Target, a HIT domain-containing protein: MRYSKPIAESNPFTLDPRLAHDTLRLGALDLCDVLLFDDSRYDWVILVPRVADCVELLDLDADQQILLATEIKYISERLKQRQPSAKLNIGALGNVVSQLHVHILLRHPDDPAWPGPVWGHSPAQRHSNDSAAQRLADFREFLF

Starting binder, a 112-residue nanobody: EVQLVESGGGLVQAGGSLRLSCVASGIDIRISSMAWYRQPPGNERDWVATIGVIRIRYADSVKGRFTVSRDNAKNTLYLQMNSLEPEDTATYYCWDGVDKIWGQGTLVTVSS

Predicted complex (target, then binder):
């Protein structure tokens, strides 16, 4: 896939406050902010395209949709390389937070929600400050 | 707060080379996507190159002549410009699209 020009943002993009509150920032790719969902029970990444007023996948233009798919693939490959036996779940659920965001997480038979979806299963178990710092450092090392 | 400081610009004869630097603070360039833009006199800013986590991309007008790189230990982004042409004359800017921060720019003048 070819990226002939970066996304030059003339409209303001602001990460939804609820996403910011529930996540820890890992870094940024060409299109997306890369976030770690603040639930210590899961290896759970969220990609948020830095496109203003983006609610649905269809709000991205064709080049942006290709770029998003490339970034989903990149994150997915890195997660699977770390835990080859885990199952990926990928989804975008906008009923609470309408800003387009794509979940990419590893599942295993021992996780609390297995075999059901994680969305709506149980309250997140937030990281302690020390655990959050360690998780951010670990994820940054293998994702970046 | 994010701060970007470009340096290395100057006057160079056509066919010559320059290396630009962009020192970043307040952001870790290893975990981000950074870009170079340029603004020719009396014109709008044009994209030059992007160095991201996944890949490096160049505008068609600079492919093969310009190389972007980074030194993570120094948190510094570089633009190596070779085979310079008069149309490369511009103020060159480092860009952080995540925080929407421009550097102040460094002027490159290519004379015939």
């Amino acid at each position: 896939m070819r990226y002939s020009k970066p996304i030059a943002e003339s409209n303001p993009f602001t990460l939804d406050p609820r996403l910011a509150h529930d996540t820890l920032r890992l870094g940024a790719l060409d299109l997306c902010d890369v976030l770690l969902f603040d639930d210590s029970r899961y290896d759970w990444v969220i990609l948020v395209p830095r496109v203003a007023d983006c609610v649905e996948l269809l709000d991205l233009d064709a080049d942006q949709q290709i770029l998003l798919a490339t970034e989903i693939k990149y994150i997915s490959e890195r997660l699977k390389q770390r835990q080859p036996s885990a199952k990926l779940n990928i989804g975008a659920l906008g009923n609470v937070v309408s800003q387009l965001h794509v979940h990419i997480l590893l599942r295993h038979p021992d996780d609390p929600a297995w075999p059901g979806p994680v969305w709506g299963h149980s309250p997140a178990q937030r990281h302690s400050n020390d655990s959050a710092a360690q998780r951010l450092a670990d994820f940054r090392e293998f994702l970046f | 707060e994010v701060q970007l400081v470009e340096s290395g610009g100057g006057l160079v004869q056509a066919g010559g080379s320059l290396r630009l630097s962009c020192v970043a603070s307040g952001i870790d360039i290893r975990i981000s996507s950074m870009a170079w833009y340029r603004q020719p006199p009396g014109n709008e800013r044009d994209w030059v190159a992007t160095i991201g986590v996944i890949r490096i991309r160049y505008a068609d007008s600079v492919k093969g002549r310009f190389t972007v790189s980074r030194d993570n230990a120094k948190n510094t982004l570089y633009l190596q410009m070779n085979s310079l042409e008069p149309e490369d004359t511009a103020t060159y800017y480092c860009w952080d699209g995540v925080d929407k921060i421009w550097g102040q720019g460094t002027l490159v003048t290519v004379s015939s």

The target site includes a strand (R25 to A28), the following loop (L29, D30), helix residues such as E71, Y74 and R140, and the terminal F144. Numbering runs sequentially along each chain and follows no antibody scheme. All structures and binding outcomes here are computed, with none measured in an assay. Each mutant is compared with the parent sequence, the best binder up to that point.

## Mutant 1

Q: Does I54T in CDR2 reduce binding to the target?

A: Yes, predicted binding falls sharply, and the change is dropped. Binder I54 rests against target E71 and Y74, whereas the mutant has no reliable modelled pose. Threonine is smaller and more polar, so it probably suits this helix surface poorly.

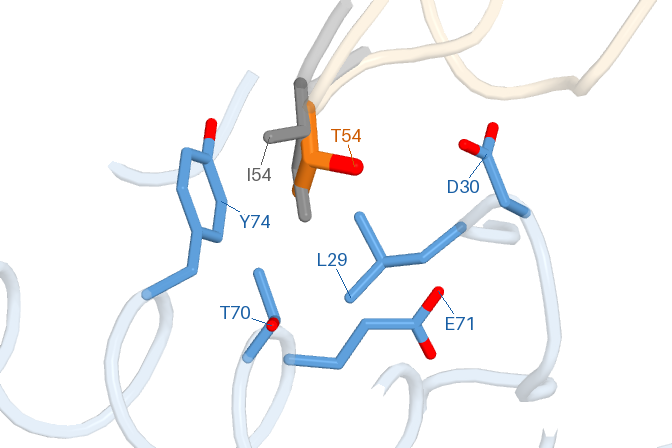
I54T near target E71 and Y74, with the old side chain gray, the new one orange and target residues blue. Only one of the repeated predictions is pictured each time, with dashes for its possible hydrogen bonds; some don't hold up in repeat predictions, and the text doesn't count them.

## Mutant 2

Q: Is binding increased, decreased or unchanged by V98F in CDR3?

A: Increased, in the prediction, and this becomes the parent sequence. Valine only grazes the target. Phenylalanine lies against target R25, G27 and A28, and its backbone hydrogen-bonds to R25. The ring plausibly covers surface left open by the small glycine and alanine. Binder S33 also gains a backbone hydrogen bond with target A28, and binder K100 a salt bridge with target D33.

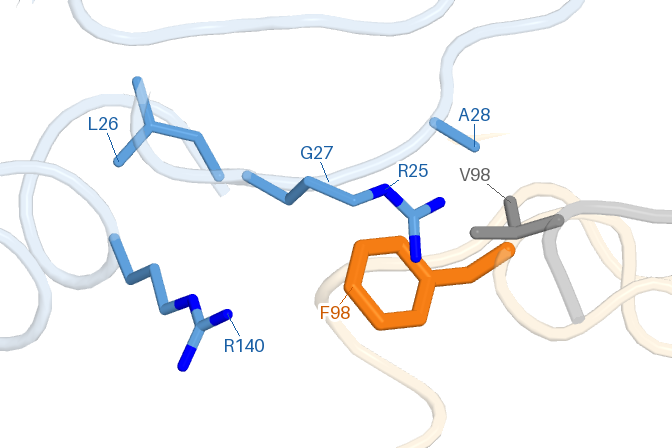
V98F beside target R25, G27 and A28, with the old binder laid onto the new pose.

## Mutant 3

Q: Does I31Y in CDR1 leave affinity intact?

A: No, predicted affinity drops, so I31 stays. Both residues contact target R140 and F144 and share a backbone hydrogen bond with target A28, but tyrosine loses contact with target G27. Its ring may be too bulky here.

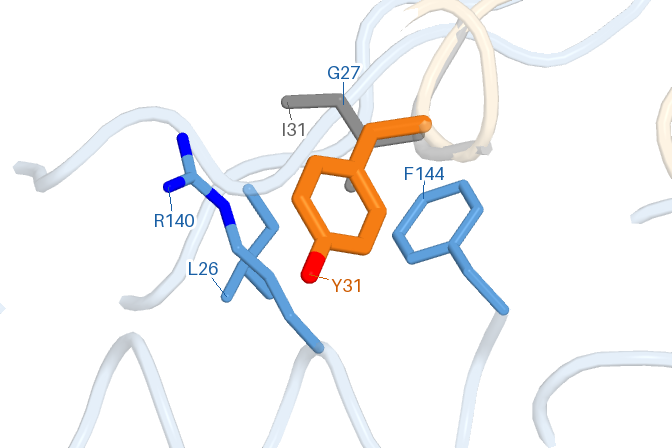
I31Y among target G27, R140 and F144.

## Mutant 4

Q: Do V53I in CDR2 and G97A in CDR3 reduce binding?

A: No, they increase predicted binding, and both are carried forward. Like valine, binder I53 meets target L29, Y74 and F144, and its extra carbon may fill this hydrophobic patch better. Binder A97 brushes target D33 and R50 as well as A28, while binder I54 gains contact with target T70. Neither change can be credited alone.

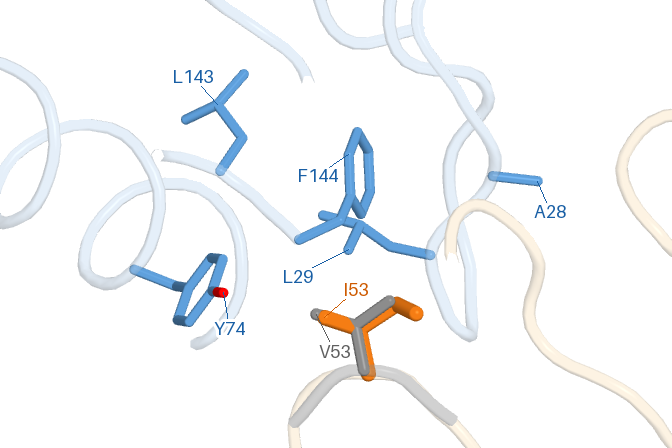
V53I among target L29, Y74 and F144.

## Mutant 5

Q: Classify the effect on binding of S32R in CDR1 with D99G in CDR3.

A: Greatly decreased, as modelled, and both are discarded. Position 32 skims target A28 before and after, and position 99 loses only a faint contact with target R25. These contacts do not explain so large a loss.

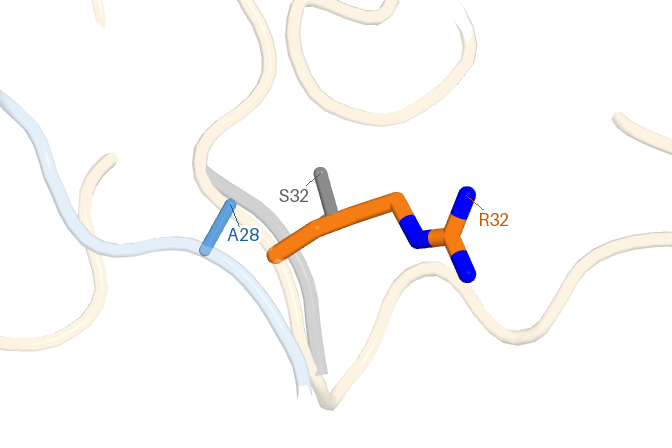
S32R beside target A28.

## Mutant 6

Q: Do R55F in CDR2 and A97D in CDR3 leave affinity intact?

A: Yes, predicted affinity is about the same, and the parent sequence stays. Both positions previously made only light contact. Now binder F55 lies against target L67 and T70, and binder D97 forms a salt bridge with target R50. However, binder R57 loses its salt bridge with target D30, which may offset the gains.

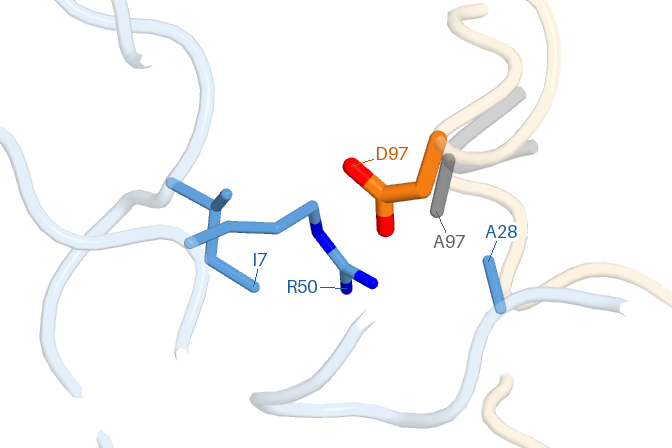
A97D near target I7, A28 and R50.

## Mutant 7

Q: Do S33A in CDR1 and R55K in CDR2 reduce binding?

A: No, predicted binding improves, and both join the parent sequence. Binder A33 keeps the backbone pairing with target A28 and the contact with L29, but gives up serine's hydrogen bonds to the target backbone at A28, L29 and D30. That hydroxyl thus appears dispensable. Binder K55, like arginine, hardly reaches target L67. The contacts leave the gain unexplained.

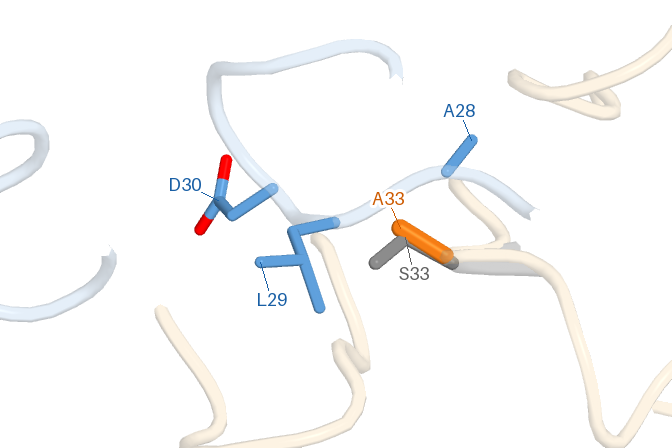
S33A beside target A28, L29 and D30.

## Mutant 8

Q: Is binding increased, decreased or unchanged by I31D in CDR1 with R57L in CDR2?

A: Decreased, in the prediction, so neither is kept. Binder D31 gains a salt bridge with target R140 but loses contact with G27. Position 57 trades its salt bridge with target D30 and contact with L67 for contact with target Y3. Placing a charge beside target F144 may be costly, though either change could be responsible.

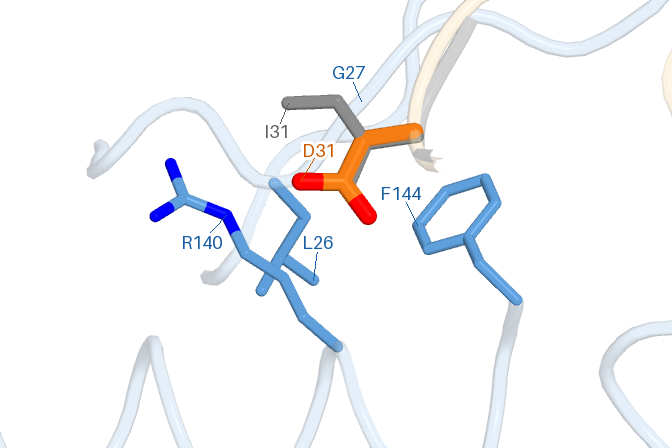
I31D among target G27, R140 and F144.

## Mutant 9

Q: Do I31N in CDR1 and A97L in CDR3 leave affinity intact?

A: No, computed affinity drops steeply, and the parent sequence stands. Binder N31 adds a hydrogen bond to the backbone of target L26 but no longer rests on R140. Binder L97 presses against target R50, which alanine only brushed. Lost hydrophobic packing at 31, crowding at 97 or both could be the cause.

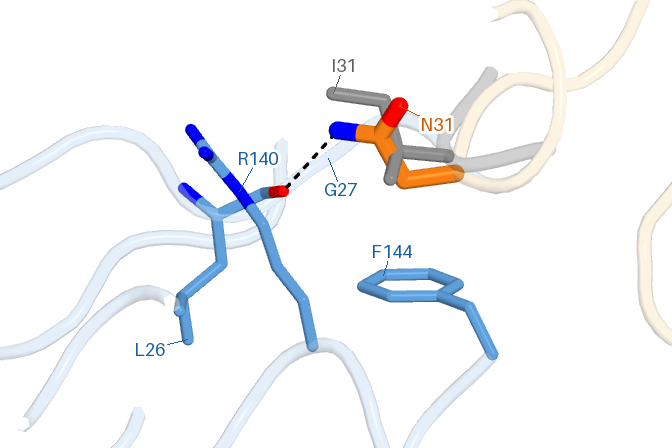
I31N among target L26, G27, R140 and F144.

## Mutant 10

Q: Does I31L in CDR1 reduce binding?

A: No, predicted binding holds, although the pose shifts, and I31 is retained. Leucine keeps the backbone bond with target A28 and the contacts with R140 and F144. It loses target G27 just as tyrosine did, so that loss alone is unlikely to explain the tyrosine result. A medium aliphatic side chain seems to matter more.

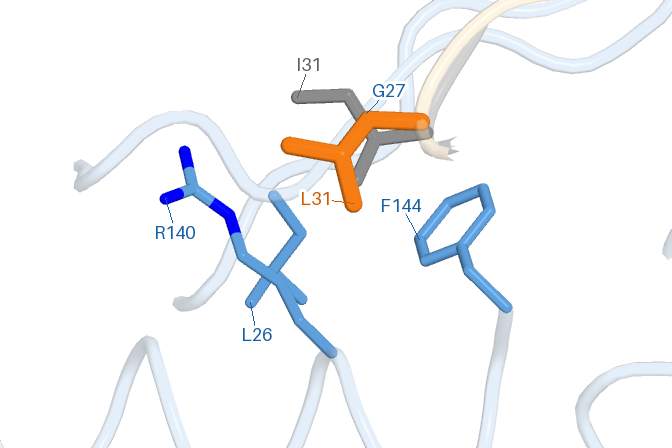
I31L among target G27, R140 and F144.

## Mutant 11

Q: Classify the effect on binding of A33F in CDR1 with W95Y in CDR3.

A: Decreased, as modelled, and both are dropped. Binder F33 spreads over target A28, L29 and D30 but loses the backbone hydrogen bond with A28. Binder Y95 lacks tryptophan's contact with target I7, and binder R57 loses target D30 and L67. The ring at 33 may disrupt the backbone pairing, but its effect cannot be separated from that of W95Y.

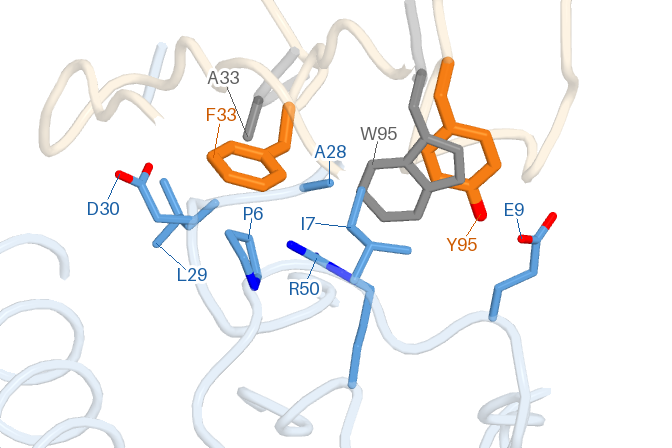
A33F and W95Y near target I7, A28, L29 and D30.

## Mutant 12

Q: Do I54V in CDR2 and D99L in CDR3 leave affinity intact?

A: Yes, expected affinity is intact, though neither is adopted. Binder V54 keeps target Y74 while losing T70 and E71, and position 99 still just grazes target R25. Valine is close to threonine in size, which suggests that I54T suffered more from polarity than from lost bulk.

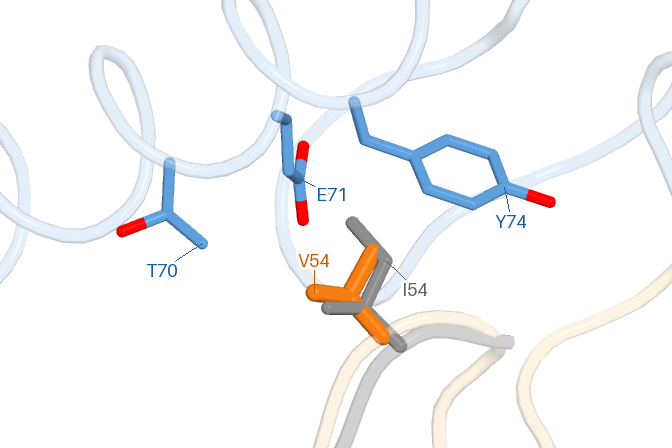
I54V beside target T70, E71 and Y74.

## Mutant 13

Q: Do S32T in CDR1 and K100R in CDR3 reduce binding?

A: No, predicted binding holds, and the parent sequence stays. Position 32 remains in light contact with target A28. Binder R100 reproduces lysine's contact with target F13 and salt bridge with D33, and it likewise sits near the positive charge of target R25. These conservative changes appear to preserve the same chemistry.

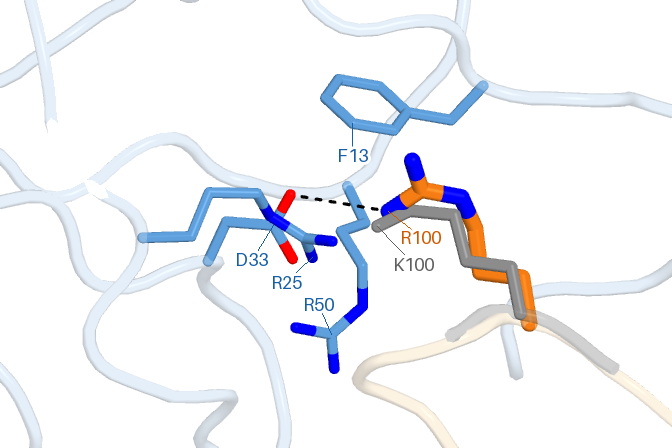
K100R near target F13, R25 and D33.

## Mutant 14

Q: Is binding increased, decreased or unchanged by A59V in CDR2?

A: Essentially unchanged, in the prediction, so A59 stays. Alanine has no stable target contact, while valine reaches target M1. A chain end is often mobile, so touching it may add little.

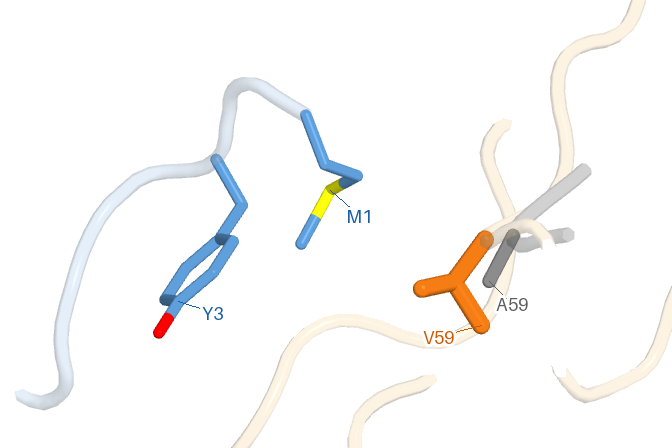
A59V near target M1 and Y3.

## Mutant 15

Q: Do I53V in CDR2 and D99F in CDR3 leave affinity intact?

A: Yes, computed affinity is about level, and neither is kept. Binder V53 holds target Y74 and F144 but loses L29. Binder I54 picks up L29 in place of target T70, possibly compensating. Binder F99 loses aspartate's faint contact with target R25.

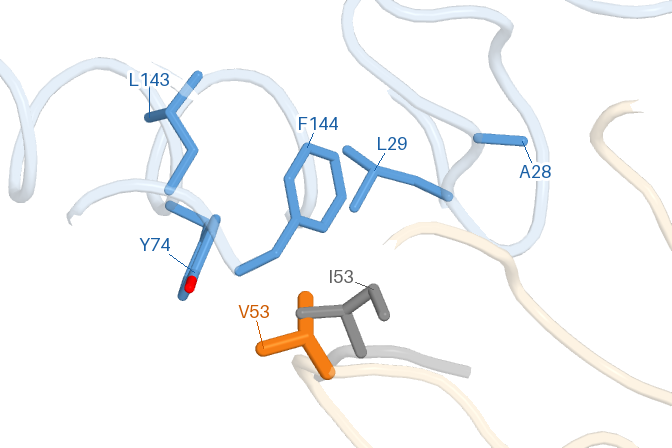
I53V among target L29, Y74 and F144.

## Mutant 16

Q: Do R30K in CDR1 and T50I in CDR2 reduce binding?

A: No, predicted binding holds, and the parent sequence stands. Where arginine only skimmed target F144, binder K30 rests on it and forms a salt bridge with target E141. Binder I50 makes firmer contact with target D30 than threonine did. The cost of removing water from these charged groups may cancel the added contacts.

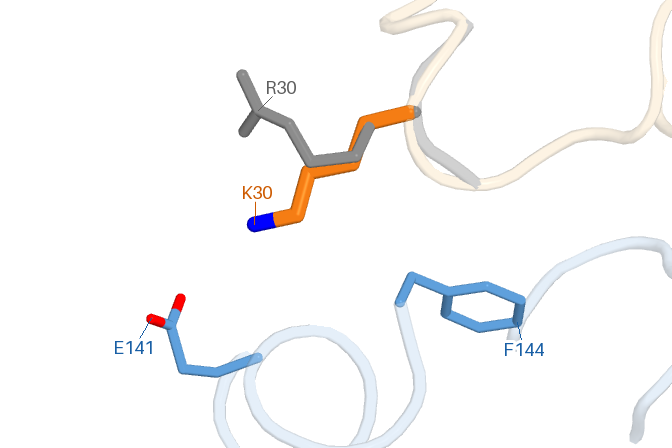
R30K beside target E141 and F144.

## The resulting design

The best design is mutant 7: EVQLVESGGGLVQAGGSLRLSCVASGIDIRISAMAWYRQPPGNERDWVATIGIIKIRYADSVKGRFTVSRDNAKNTLYLQMNSLEPEDTATYYCWDAFDKIWGQGTLVTVSS

It carries S33A, V53I, R55K, G97A and V98F. It is predicted to bind far better than the starting nanobody, with a confidently modelled interface.

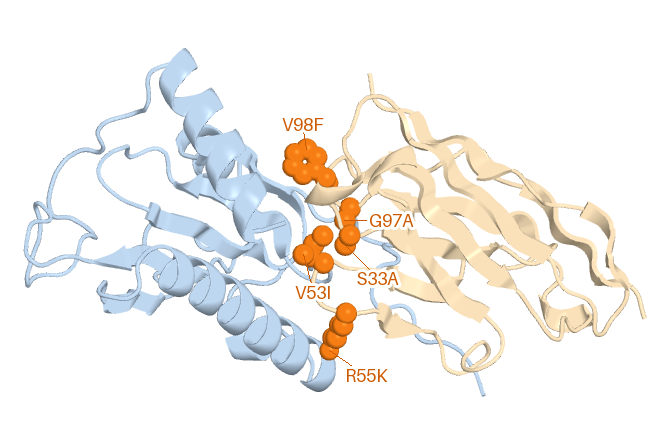
The final complex, with the target pale blue, the binder pale orange and side chains that differ from the start as orange spheres.

The predictions favor a binder that hydrogen-bonds to the target strand through the backbone at positions 31, 33 and 98, with nonpolar side chains around those bonds. That means isoleucine or leucine at 31, a small residue such as alanine at 33, and phenylalanine at 98. Isoleucine or valine at binder positions 53 and 54 suits the patch around target L29, Y74 and F144.

The favored design also keeps binder W95 against target I7, binder R57 opposite target D30, and a positive side chain at 100 opposite target D33.

The predictions argue against threonine at 54 and tyrosine at 31. With less certainty, because these come from paired changes, they also disfavor aspartate or asparagine at 31, a large ring at 33, and S32R combined with D99G. An added contact or salt bridge does not reliably improve predicted binding.